# Designing a nanobody against a CdiI immunity protein

The target was a CdiI immunity protein domain-containing protein from Erwiniaceae, possibly a single domain of it.

Target sequence: MDKININELDSMIYVYFGPNYTDFEPGHEIEPKIEAWLSWAGKGNKYALVDDIDLFLSECEDVEEDFAERYKGAFVPKLWGTTALEFLQLVRDRTVQSVKTL

Starting nanobody (numbered sequentially, not by an antibody scheme): QVQLVESGGGLVQPGGSLRLSCAASGFNFKYLAMNWVRQPPGKGLEWVSDIEPGKGTTTYADSVEGRFTIIRDNDKKMVYLQMTSLKTEDTAVYYCARGFLSPEFFKEIGGMTYEGQGTQVTVSS

Folding the sequences together gives this model.
Amino acid sequence: MDKININELDSMIYVYFGPNYTDFEPGHEIEPKIEAWLSWAGKGNKYALVDDIDLFLSECEDVEEDFAERYKGAFVPKLWGTTALEFLQLVRDRTVQSVKTL
Amino acid sequence: QVQLVESGGGLVQPGGSLRLSCAASGFNFKYLAMNWVRQPPGKGLEWVSDIEPGKGTTTYADSVEGRFTIIRDNDKKMVYLQMTSLKTEDTAVYYCARGFLSPEFFKEIGGMTYEGQGTQVTVSS
């Protein structure tokens, strides 16, 4: 798990949900932060994020344990009122929707 | 080991119906989008349809919309393509594919890595 290349997901998490999570969007609510990232991101970033989420979910043995191990010290989903799986699915769904907008 | 096994192809007359199946194994199927793509004789790959994980939102190529239905069964790790009102131009080898393959992205890269053998659909009088 820790050896897979998911740099776009890592960057999005550390910037918007890490220790300095107010730097780019001042709140502590998940959906506004996702929307802030989507507003900033280009189409290439969005494709890369979806691919990274898919790679993580495809390769993990236990989503909650593997996510927690990777992002310990930066992002604990429970403190944001969610689970790792719910978080990843929400980010993925919104990003796919953003790419597919008519 | 990731495996995708397509089946259900065959010879059918125009206006007929056919249901394709894709059996998946070796990955967390329920978390990934699944796709059908096809390769008509002597032509490049064409994206046909996808179905998202979770809510199961579906999208179709213009050429098949209204005639084809993509279905997933997470418990059985299966994807289906229900085809109706088949036309001679639907003749192709059909492949299932995992992950996000937007139509625009698919056209831009011009291909994909095949994970299954495909299943032949022939629509002929």

All structures and binding effects described here were inferred by computation, not observed in experiments.

## Trial 1: S102T

For S102T, in the binder's third complementarity-determining region (CDR3), the predicted binding call was weakened relative to the starting design. Threonine kept the hydroxyl and added a methyl group, but neither version could be placed reliably on the target, so no contacts explained the result. The starting design remained the parent sequence, meaning the best design so far and the basis for the next trial.

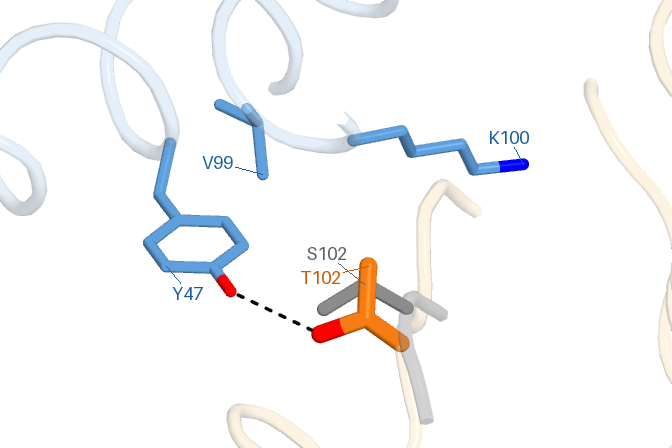
S102T with target Y47, V99 and K100, showing the old side chain in gray, the new one in orange and target residues in blue. These views use one predicted model apiece and draw its polar contacts as dashes; only those that persist from model to model count as bonds in the text.

## Trial 2: G54F

The modeled complex suggested that G54F, in CDR2, tightened binding compared with the parent sequence. The binder now took up a defined position, with the new phenyl ring against target Q89. Glycine has no side chain to offer, so the ring plausibly supplied a missing surface to rest on this target helix. The replacement was carried forward.

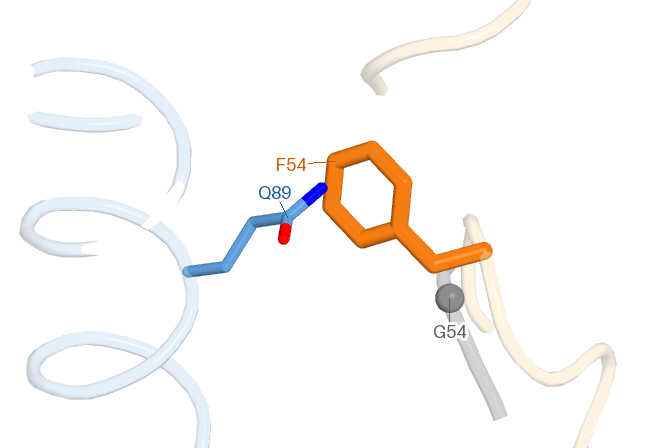
G54F with target Q89.

## Trial 3: Y31N

The binder was changed by Y31N in CDR1, and a large predicted impairment of binding followed. Tyrosine had rested against target L57 and L85, whereas the asparagine variant had no dependable placement. A short polar amide probably covered these leucines too poorly to hold this version of the binder in place. The parent sequence kept Y31.

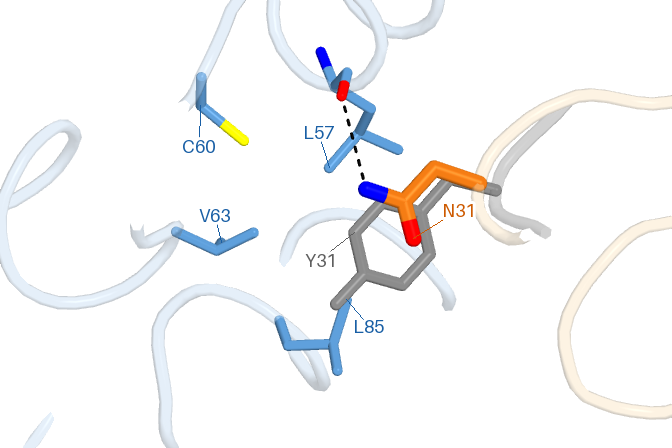
Y31N with target L57, C60, V63 and L85.

## Trial 4: L32Y

For L32Y, also in CDR1, predicted binding was greatly weakened relative to the parent sequence. Leucine had lain against target S58, and with tyrosine the arrangement of the complex became uncertain. The longer, rigid side chain may not have fitted so close to the target surface. L32 was retained.

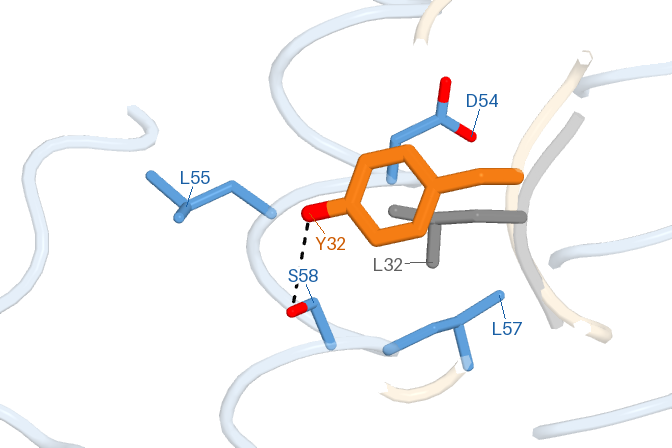
L32Y with target D54, L55, L57 and S58.

## Trial 5: G99H

Modeling suggested that G99H, near the start of CDR3, loosened binding severely. Glycine had only grazed target D54, and the histidine variant could not be positioned with confidence. So slight a contact hardly explained the loss, although the loop may have needed glycine's small size or backbone freedom. The parent sequence stayed as it was.

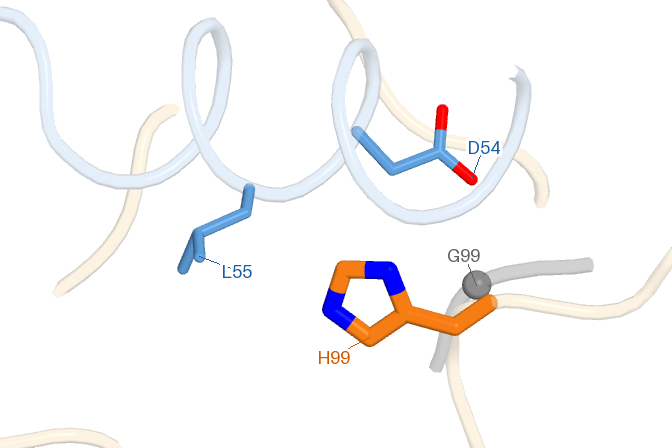
G99H with target D54 and L55.

## Trial 6: F54N/E104L/F105R

The binder was changed by F54N/E104L/F105R, spanning CDR2 and CDR3, and computed binding was greatly impaired. In the parent sequence, F54 had leaned on target Q89, E104 had lain against target K43 and formed a salt bridge with it, and F105 had met target Y47. The variant had no reliable binding geometry. Because the replacements came together, this trial could not assign the loss to any one of them, and the set was discarded.

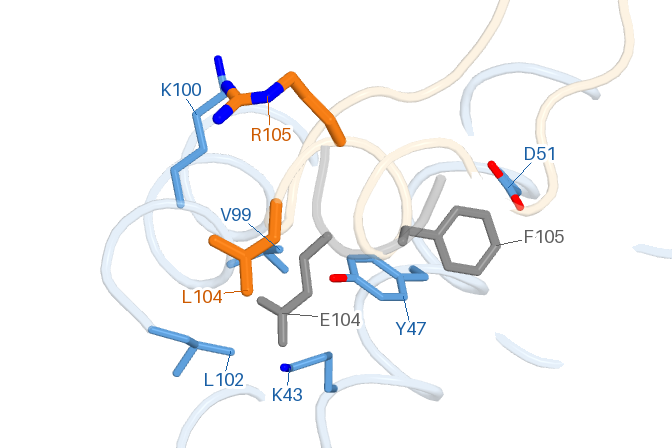
F105R and E104L, with the variant laid onto the earlier design's pose, beside target K43, Y47, D51 and L102.

## Trial 7: F105R

For F105R alone, the predicted binding call was improved relative to the parent sequence. Phenylalanine had rested on target Y47. Arginine preserved that contact and added a salt bridge to target D51. It probably suited the site because its long side chain could lie along an aromatic ring while its positive tip reached a carboxylate.

F105R joined G54F in the parent sequence. Its presence in the previous trial showed that an unfavorable combination can conceal a useful replacement.

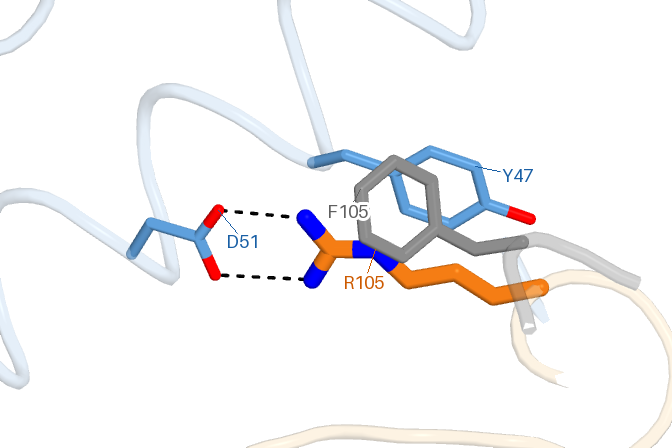
F105R with target Y47 and D51.

## Trial 8: Y31N

The modeled complex suggested that Y31N, repeated on the new parent sequence, loosened binding greatly. Tyrosine had spanned target L57, V63 and L85, while asparagine reached only L57.

Other contacts also shifted. Binder L32 moved from target S58 to target D54, binder N28 lost its hydrogen bond to the backbone of target C60, and binder R98 lost its hydrogen bond to target S58. Reduced hydrophobic coverage and these lost bonds apparently went uncompensated in this sequence. The replacement was not kept.

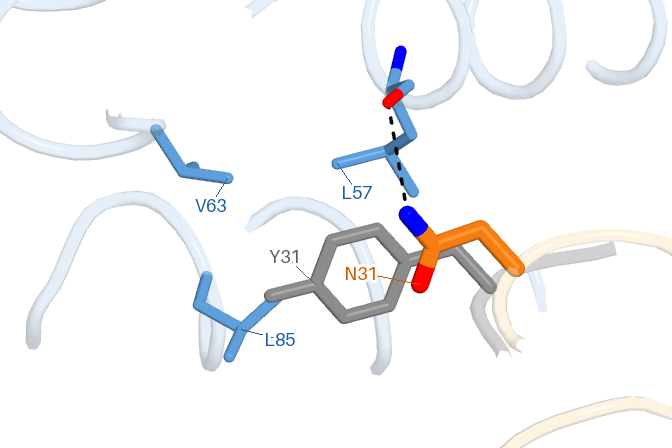
Y31N with target L57, V63 and L85.

## Trial 9: N28W

The binder was changed by N28W in CDR1, and a large impairment of binding was predicted. Asparagine had hydrogen-bonded to the backbone of target L57, S58 and C60. It had also nestled against target S58, with a hydrogen bond between their main chains. Tryptophan left the binder without a settled position, probably because a bulky indole could not reproduce the geometry of a compact amide. N28 stayed.

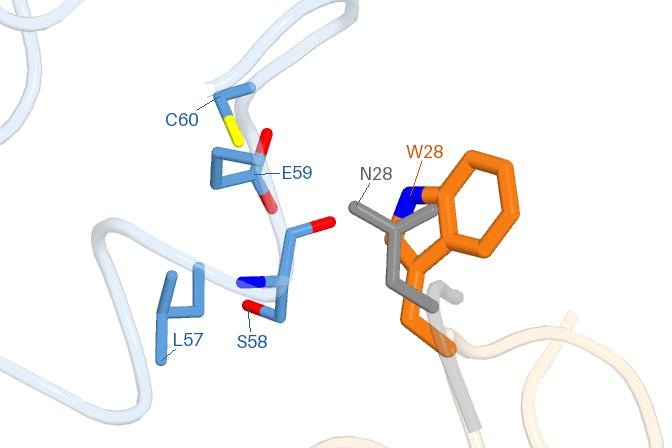
N28W with target L57, S58, E59 and C60.

## Trial 10: R98K

For R98K, at the base of CDR3, the predicted binding call was essentially unchanged relative to the parent sequence. Arginine had formed a hydrogen bond with target S58, which lysine merely brushed. That bond therefore seemed to contribute little, at least while the positive charge was preserved. With no clear gain, the parent sequence kept R98.

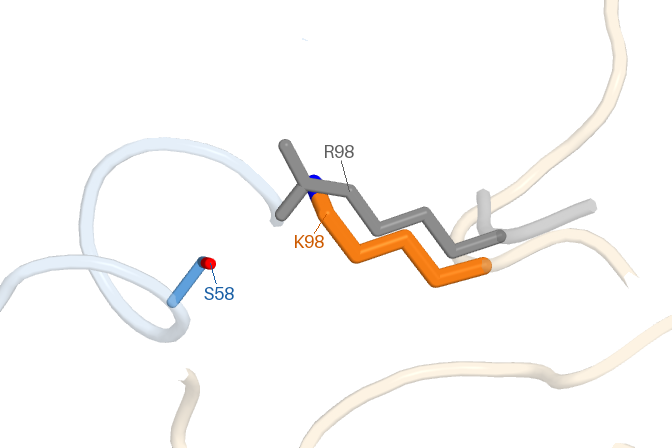
R98K with target S58.

## Trial 11: F54Y

The modeled complex suggested that F54Y loosened binding sharply compared with the parent sequence. Both rings lay against target Q89. Elsewhere in CDR2, binder K55 gained a salt bridge to target D93, while binder P53 lost its contact with target R92. The added hydroxyl may have displaced the loop or been costly to bury, though the contacts did not fully explain so large a loss. F54 was retained.

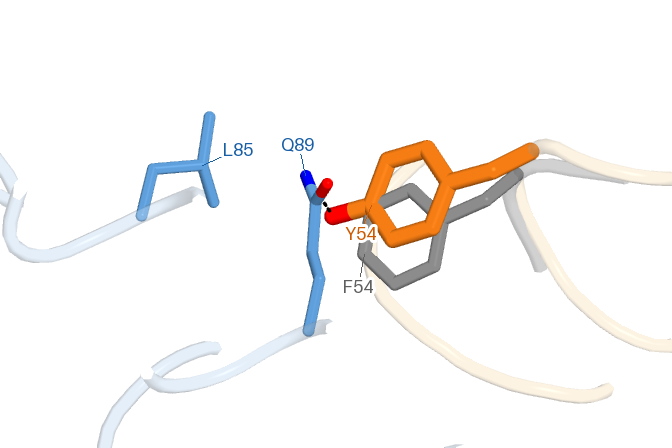
F54Y with target L85 and Q89.

## Trial 12: N28Q/P53L/R105N

The binder was changed in every CDR by N28Q/P53L/R105N, and severe impairment followed in the prediction. N28 had bonded to the target backbone at L57, S58 and C60, P53 had rested on target R92, and R105 had engaged target Y47 and D51. No trustworthy complex emerged for the variant. A longer amide, the loss of proline's rigidity and the removal of a positive charge could each have contributed. None was carried forward.

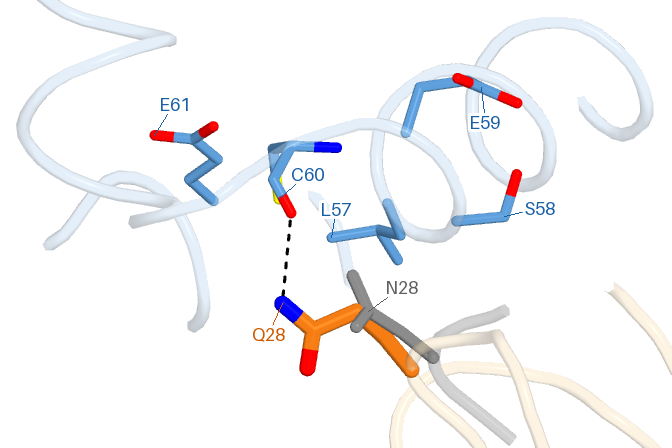
N28Q with target L57, S58, E59, C60 and E61.

## Trial 13: Y31M

For Y31M, computed binding was greatly weakened relative to the parent sequence. Tyrosine had covered target L57, V63 and L85, but the methionine variant could not be placed reliably. Hydrophobic character alone seemed insufficient here, perhaps because a flexible chain lacked the shape of the flat ring. Y31 remained.

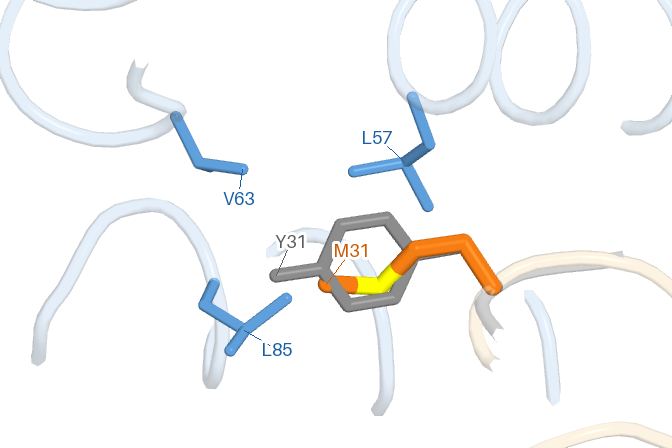
Y31M with target L57, V63 and L85.

## Trial 14: F54S

Modeling suggested that F54S loosened binding by a wide margin. The ring that had met target Q89 was gone, and the binder's position became uncertain, as it had been with glycine at this site. This supported the inference that CDR2 needed a sizeable nonpolar side chain here. The parent sequence kept F54.

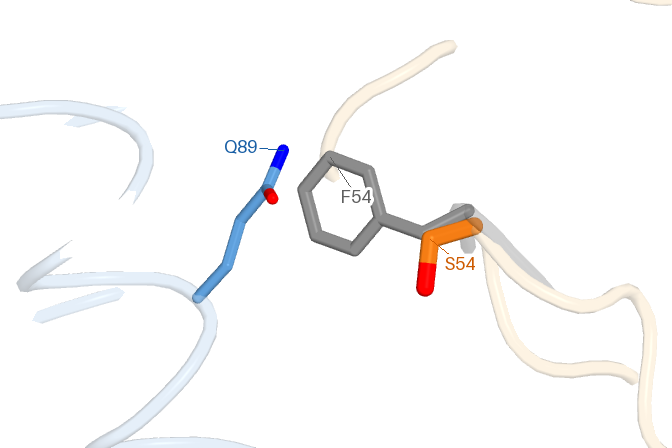
F54S, with the variant laid onto the earlier design's pose, beside target Q89.

## Trial 15: R105Y

The binder was changed by R105Y, and the predicted consequence was impaired binding. Arginine had combined contact with target Y47 and a salt bridge to target D51. Tyrosine only skimmed Y47 and could not form the bridge. With phenylalanine and tyrosine both less favorable than arginine, charge and reach appeared to matter more than aromaticity. R105 stayed.

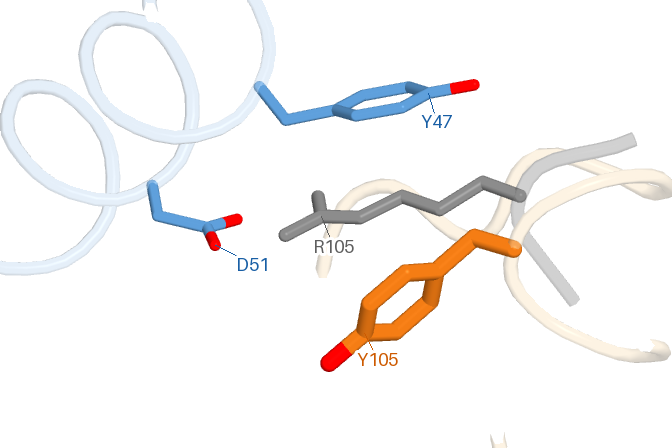
R105Y with target Y47 and D51.

## Trial 16: Y31F

For Y31F, the predicted binding call was greatly weakened relative to the parent sequence. Phenylalanine met target L57, V63 and L85, just as tyrosine had. Target D54 gained a contact with binder L32 and a hydrogen bond from the backbone of binder F100, but binder E108 lost its salt bridge to target K43. The local contacts did not explain why removing a hydroxyl cost so much, although the lost bridge may have contributed. The replacement was dropped.

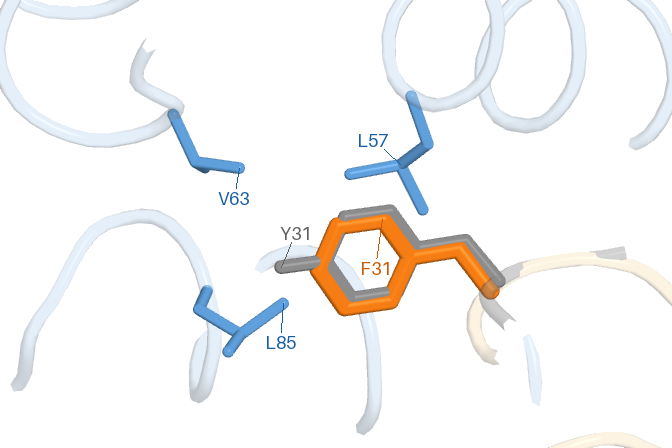
Y31F with target L57, V63 and L85.

## Trial 17: N28S/Y31L/F100W

Modeling suggested that N28S/Y31L/F100W loosened binding drastically. In the parent sequence, N28 had bonded to the target backbone, Y31 had covered the patch around target L57, and F100 in CDR3 had sat among target Y47, V50, V96 and V99. The variant found no convincing position. Tryptophan may have crowded that hydrophobic site, but its effect could not be separated from the CDR1 changes. The parent sequence was unaltered.

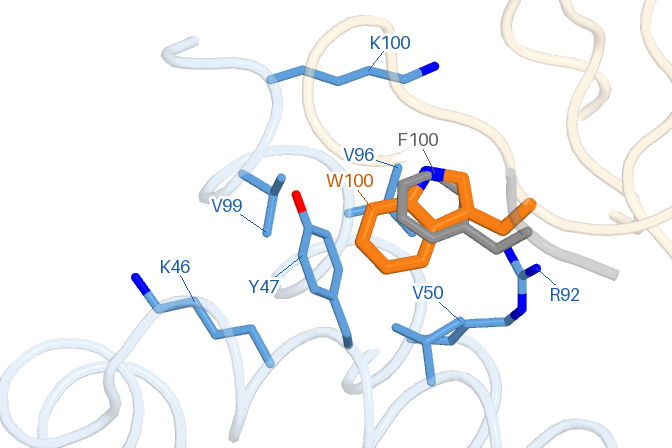
F100W with target Y47, V50, V96 and V99 among the surrounding residues.

## Trial 18: Y31N/P103E/E104L

The binder was changed by Y31N/P103E/E104L, and a predicted enhancement of binding followed. N31 kept contact with target L57 but gave up V63 and L85. Binder position 103 made no lasting target contact as either proline or glutamate. E104L exchanged a salt bridge to target K43 for a nonpolar contact with target L102, a loop residue.

Elsewhere, binder L32 gained contact with target D54, binder E52 met target V96, and binder K55 formed a salt bridge with target D93. Binder N28 no longer nestled against target S58 and lost hydrogen bonds to the backbone of target S58 and C60.

Y31N alone had been strongly unfavorable on the same parent sequence, so the CDR3 replacements apparently compensated for it or changed its effect, perhaps by shifting how the binder sat. Neither P103E nor E104L was tested alone, so neither could take individual credit. All three replacements were kept.

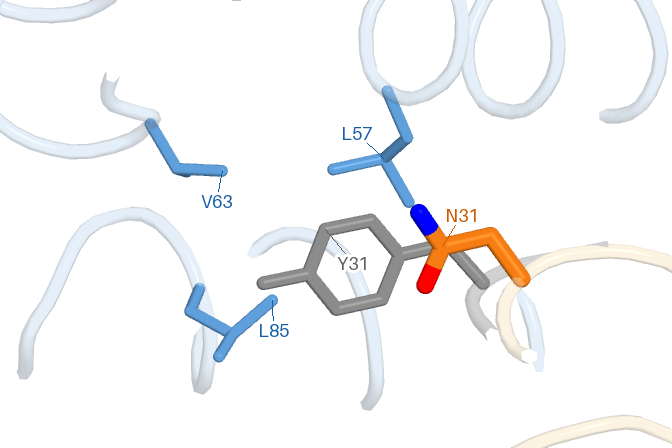
Y31N with target L57, V63 and L85.

## The resulting design

The best design carried Y31N/G54F/P103E/E104L/F105R. It was predicted to bind far better than the starting nanobody, and its interface was modeled with confidence.

Final sequence: QVQLVESGGGLVQPGGSLRLSCAASGFNFKNLAMNWVRQPPGKGLEWVSDIEPFKGTTTYADSVEGRFTIIRDNDKKMVYLQMTSLKTEDTAVYYCARGFLSELRFKEIGGMTYEGQGTQVTVSS

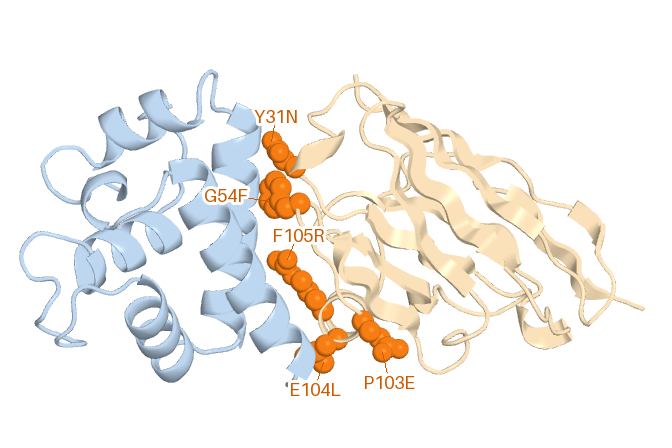
The whole final complex, with the target in pale blue, the binder in pale orange and side chains that differ from the start as orange spheres.

## What this target wanted from a binder

The predictions favored nonpolar contacts on a mostly helical target surface, supported by complementary charges. The clearest evidence, from single replacements, was for phenylalanine at binder position 54, against target Q89, and arginine at position 105, reaching target Y47 and D51. In the final model, binder F100 occupied the site formed by target Y47, V50, V96 and V99, while binder L32, P53, S102 and L104 met target D54, R92, K100 and L102, respectively.

Acidic binder residues faced the target's basic ones: D50 paired with target K100, E52 with target R92 and K100, and E108 with target K43. Binder K55 paired with target D93, and binder T59 and E108 hydrogen-bonded to target K100 and Y47, respectively. These binder positions were never varied, so their value was inferred from the model alone.

The predictions disfavored glycine, serine or tyrosine at binder position 54, phenylalanine or tyrosine at 105, and the bulkier rings tried at 28, 32 and 99. Position 31 depended on context. Tyrosine was preferred to every single replacement tried, even phenylalanine, and asparagine was favored only in the company of P103E/E104L.